The starting design is an antibody Fv directed at chicken transthyretin, a carrier of thyroid hormone.

Target: APLVSHGSVDSKCPLMVKVLDAVRGSPAANVAVKVFKKAADGTWQDFATGKTTEFGEIHELTTEEQFVEGVYRVEFDTSSYWKGLGLSPFHEYADVVFTANDSGHRHYTIAALLSPFSYSTTAVVSDPQE

Starting design: VH: QVQLVQSGAEVKKPGASVKVSCKASGYTIANDLIHWVRQAPGQGLEWMGYILAIDGITKYNEKFKGKATMTSDTSASTAYMELSSLRSDDTAVYYCARFDLAVFGFDYWGQGTTVTVSS VL: DIVMTQSPSTLSASVGDRVTITCKASQSISDDLAWYQQKPGKAPKLLISDADILQSGVPSRFSGSGSGTEFTLTISSLQPDDFATYFCQQSLNLPATFGQGTKLEIK

None of these binders has been made or assayed; all structures and binding effects are computed. Numbering runs sequentially along each chain, and binder residues carry a VH or VL label.

VH L33 and VH L101 rest against L113 on a target strand, while VH Y50 and VH I57 meet the target's A22–G25 turn. VH D55 hydrogen-bonds to target S115 and S118. VL covers target G25, P27 and F55, and VL D32 and VL D50 form salt bridges with target K18.

## Candidate 1: VH Y50→N

The change shortens a tyrosine that lies against target G25 and hydrogen-bonds to the backbone of target A22 and G25. Predicted binding is weaker than for the starting design, which remains the running best. Asparagine makes no lasting target contact, probably because it cannot reach the turn.

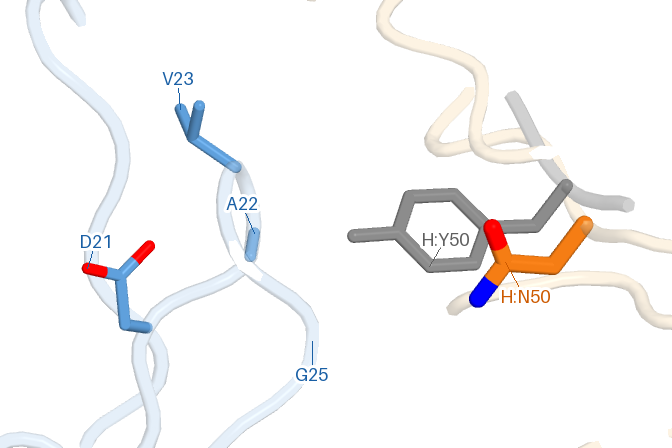
VH Y50→N beside target D21, A22, V23 and G25, with the old side chain gray, the new one orange and target residues blue. These views use one predicted model apiece and draw its polar contacts as dashes; only those that persist from model to model count as bonds in the text.

## Candidate 2: VH A102→M and VL D31→H

VH A102 grazes target T122 and V124, and VL D31 sits near the like charge of target E57. The pair gives a predicted loss and is dropped. Methionine packs against the same two residues and histidine hydrogen-bonds to target E57, but VH Y50 loses its packing on target G25 and VL D50 its salt bridge. Those losses may outweigh the new contacts, though neither change is tested alone.

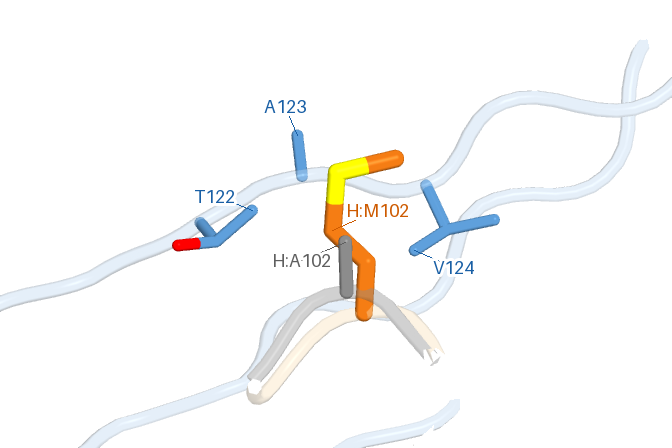
VH A102→M with target T122, A123 and V124.

## Candidate 3: VH I57→D

An acid replaces the isoleucine resting on target V23. Predicted affinity is far lower, so isoleucine stays. The binder can no longer be placed reliably on the target. A plausible cause is the cost of pulling a charged group out of water to face a nonpolar valine.

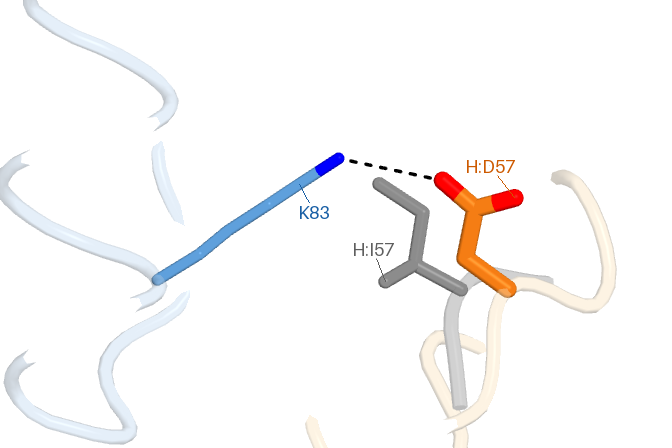
VH I57→D and target K83, with the old binder superimposed on the new pose.

## Candidate 4: VL D52→S and VL N93→T

VL D52 has no stable target contact, while VL N93 brushes target G25, S26 and P27. Predicted binding is about the same, and neither change is kept. Serine also lacks a steady partner, and threonine only skims target G25, suggesting that both positions are peripheral. Contacts appear elsewhere with target H6, G7 and S8, while the VL D50 salt bridge disappears.

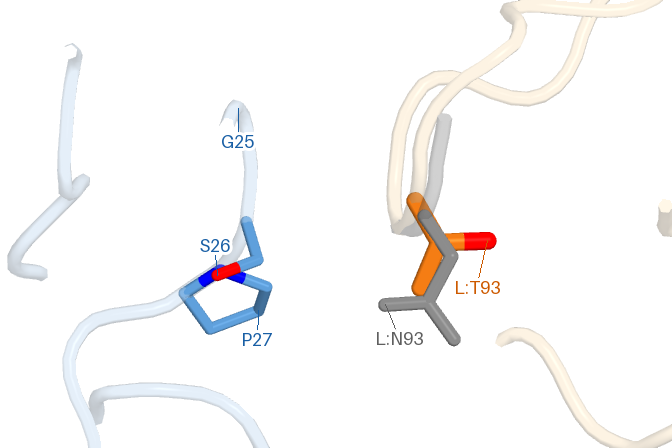
VL N93→T with target G25, S26 and P27.

## Candidate 5: VH L52→Q and VH K59→I

VH L52 lightly touches target A22, L113 and S115, as VH K59 does target V23 and R24. Together the changes are predicted to weaken binding, and both are set aside. Glutamine hydrogen-bonds to target S115 and isoleucine packs against target R24, but VH D55 loses its own bond to S115. Glutamine may be displacing a better partner, although the paired changes leave the cause open.

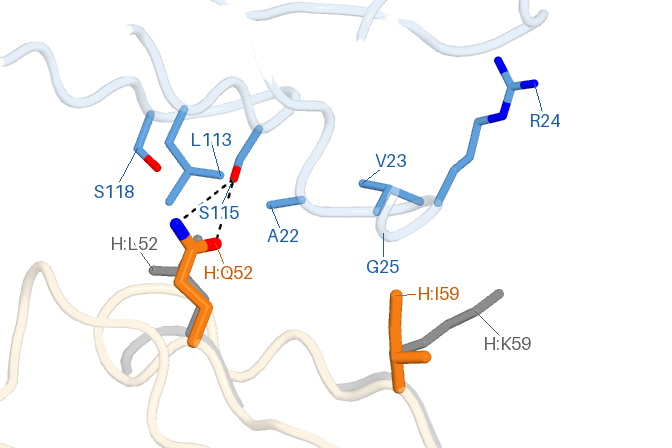
VH L52→Q and VH K59→I with target A22–G25, L113, S115 and S118.

## Candidate 6: VH F104→W

This change enlarges the aromatic ring lying against target K18. The result is a slight predicted gain, making this the running best. Tryptophan keeps that contact and also reaches target L20, so its broader face probably covers more nonpolar surface on the strand.

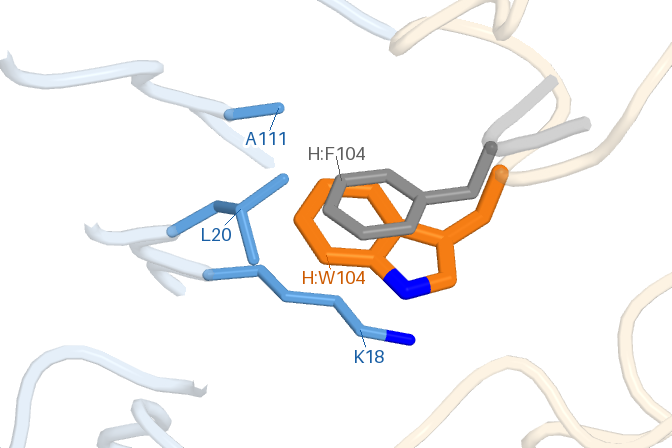
VH F104→W with target K18, L20 and A111.

## Candidate 7: VH L33→Q and VL N93→I

VH L33 packs against target L113, and VL N93 sits at the edge of target G25–P27. Predicted affinity is lower than for the running best, which stands. Glutamine only grazes target L20 and L113, isoleucine finds no steady partner, and VL D32 loses its salt bridge to target K18. Both the lost packing and the lost charge pairing could contribute.

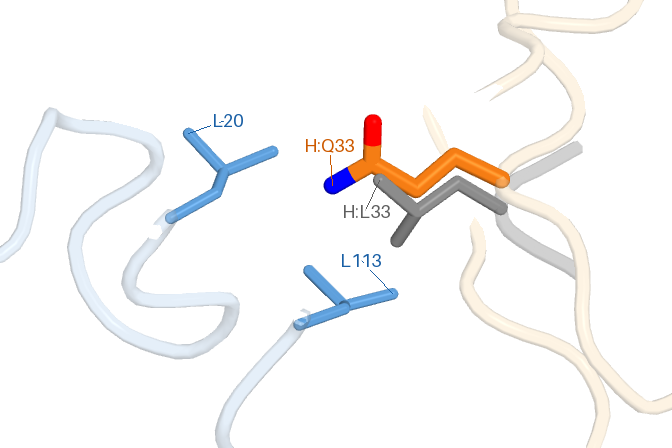
VH L33→Q with target L20 and L113.

## Candidate 8: VH D55→E and VH G56→S

VH D55 hydrogen-bonds to target S115 and S118, whereas VH G56 has no regular contact. Predicted binding is slightly stronger, and both changes carry forward. Glutamate retains those bonds, adds others to the backbone of target F117 and S118, and packs against F117. VH I54 also settles against target S118. The acid's longer reach is a likely explanation, but the new serine, though without a steady contact, could influence the shape of its loop.

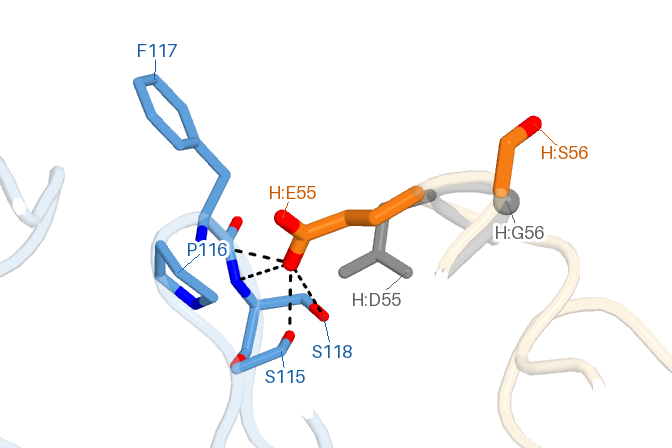
VH D55→E and VH G56→S with target S115, P116, F117 and S118.

## Candidate 9: VH E55→Y and VH L101→N

VH E55 holds the hydrogen bonds around target S115–S118, and VH L101 leans on target L113. A large predicted loss follows, leaving the running best in place. No dependable pose emerges from which to read new contacts. Removing a polar anchor and a hydrophobic contact at once probably leaves too little to position VH.

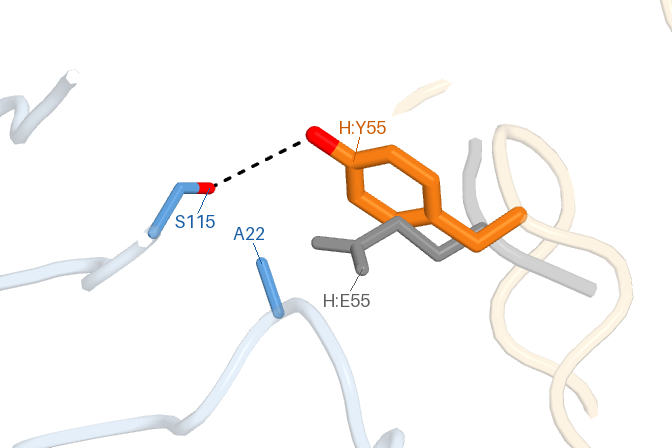
VH E55→Y with target A22 and S115, the old binder overlaid on the new pose.

## Candidate 10: VL S30→R and VL P95→L

VL S30 lies against target F55, while VL P95 has no consistent contact. These changes are predicted to strengthen binding, and both join the running best. Arginine stays against target F55 and adds a salt bridge to target E57 and a hydrogen bond to target H59. Leucine merely brushes target R24 and G25, but its neighbor VL L94 now packs against target L20 and forms a backbone-to-backbone hydrogen bond with target G25. The benefit may come from charge pairing, from a loop freed of proline's constraint, or from both.

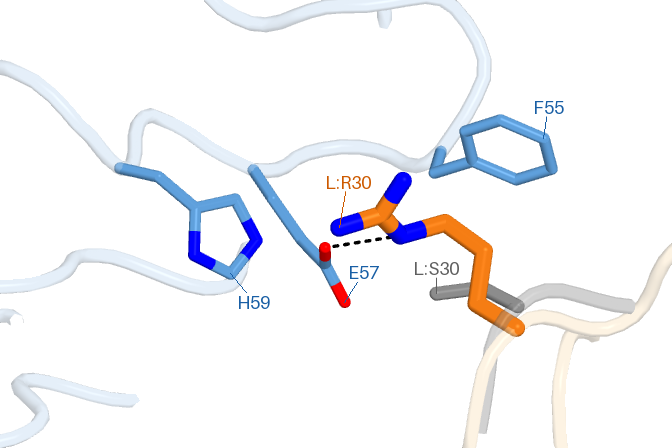
VL S30→R with target F55, E57 and H59.

## Candidate 11: VL L92→W and VL L95→Y

VL L92 sits against target P27 and F55, and VL L95 skims target R24 and G25. With aromatics at both positions, predicted binding is slightly weaker, so the leucines remain. Tryptophan meets the same partners as before, while tyrosine hydrogen-bonds to the backbone of target R24 and packs against G25. These contacts do not explain the small decline.

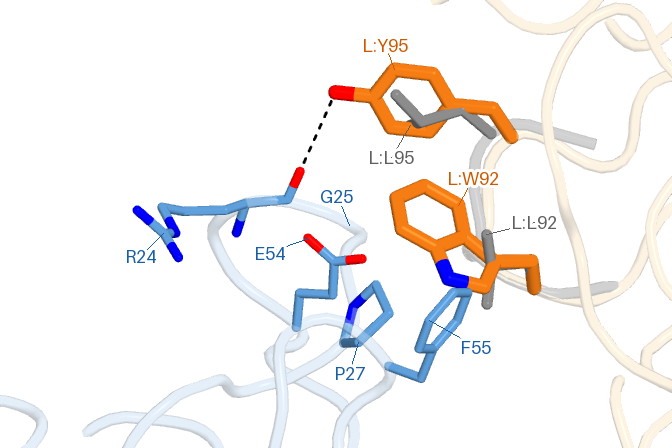
VL L92→W and VL L95→Y with target R24, G25, P27, E54 and F55.

## Candidate 12: VH I57→M and VL D32→Q

VH I57 covers target V23, and VL D32 pairs with target K18 while lying near the acidic target E57. Predicted affinity is essentially unchanged, and the pair is not adopted. Methionine covers both target A22 and V23, consistent with a site suited to nonpolar side chains. Glutamine gives up the salt bridge but replaces the like-charge encounter with a hydrogen bond to target E57, possibly an even trade.

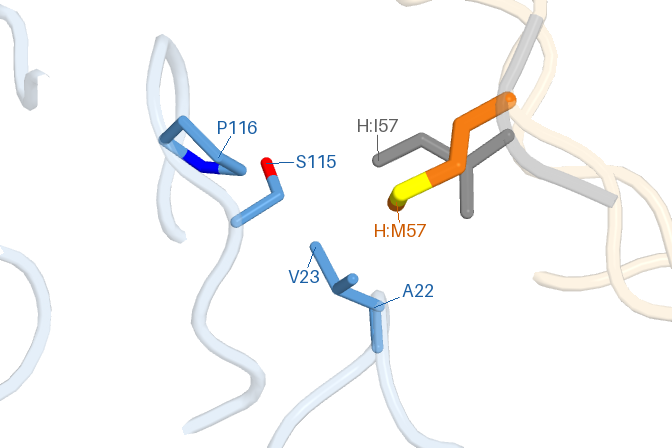
VH I57→M with target A22, V23, S115 and P116.

## Candidate 13: VH L101→N and VL N93→Q

In the running best, VH L101 packs against target L113 and T122, and VL N93 grazes target G25–P27. The outcome is a predicted loss, and neither change is retained. Asparagine makes only glancing contacts across the target's sheet, VH F99 loses its packing on target L20, and glutamine remains marginal. Lost hydrophobic packing is the likeliest cause. The steeper fall in candidate 9, which shares VH L101→N, suggests that VH E55→Y does additional harm there.

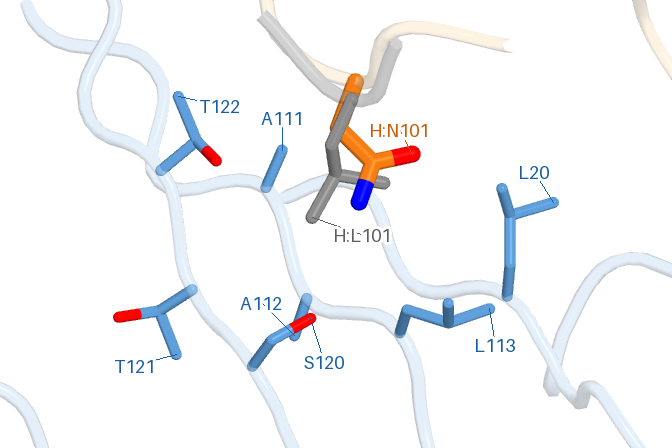
VH L101→N with target L20, A111–L113 and S120–T122.

## Candidate 14: VH F99→W and VL N93→T

VH F99 rests on target L20, and VL N93 again starts in light contact with target G25–P27. Predicted binding holds roughly level, and the running best is kept. Tryptophan only brushes target L20, and threonine skims target G25 and P27. New hydrogen bonds to target H6, from VL D50 and the backbone of VH A102 and VH V103, may offset the looser packing.

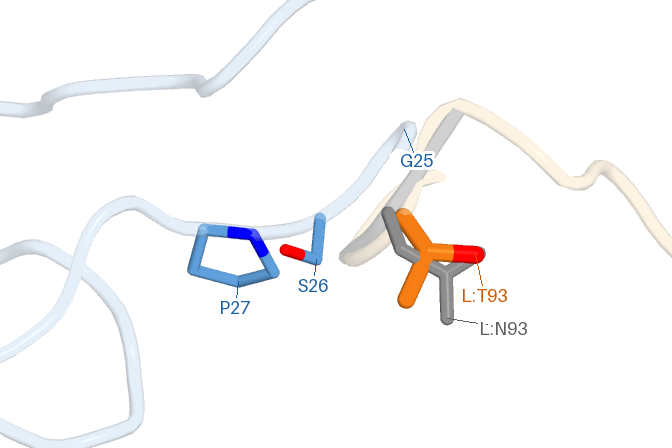
VL N93→T beside target G25, S26 and P27.

## The resulting design

The overall best is candidate 10, which carries VH D55→E, VH G56→S, VH F104→W, VL S30→R and VL P95→L. Its predicted binding is far stronger than that of the starting design, and its interface is modelled with confidence.

Final design: VH: QVQLVQSGAEVKKPGASVKVSCKASGYTIANDLIHWVRQAPGQGLEWMGYILAIESITKYNEKFKGKATMTSDTSASTAYMELSSLRSDDTAVYYCARFDLAVWGFDYWGQGTTVTVSS VL: DIVMTQSPSTLSASVGDRVTITCKASQSIRDDLAWYQQKPGKAPKLLISDADILQSGVPSRFSGSGSGTEFTLTISSLQPDDFATYFCQQSLNLLATFGQGTKLEIK

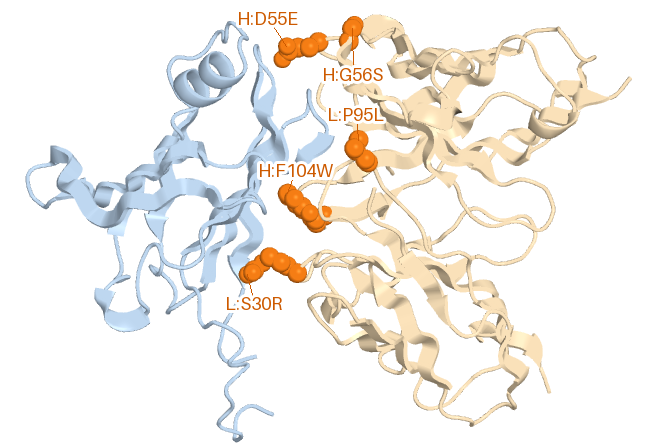
The final complex, with the target pale blue, the binder pale orange and side chains that differ from the start as orange spheres.

## What this target wants

The predictions favor nonpolar cover for the target strands bearing L20 and L113: leucines at VH 33 and VH 101, an aromatic at VH 99, and tryptophan, by a small margin, at VH 104. At the target's A22–G25 turn, they favor tyrosine at VH 50 to reach the backbone, a hydrophobic side chain at VH 57, and a VL loop that brings the backbone of VL L94 to target G25.

Polar contacts flank this center. The preferred models place glutamate at VH 55 against target S115–S118 and arginine at VL 30 beside target F55, E57 and H59, although each arrives with a second change that may share the credit. Leucine appears sufficient at VL 92, over target P27 and F55.

The predictions argue against an acid at VH 57 or a short polar residue at VH 50 and, on the evidence of paired changes, against polar replacements at VH 33 and VH 101 or tyrosine at VH 55. No candidate that alters VL 93 yields a predicted gain. Added contacts alone are a poor guide, so each should be weighed against the packing and hydrogen bonds it displaces.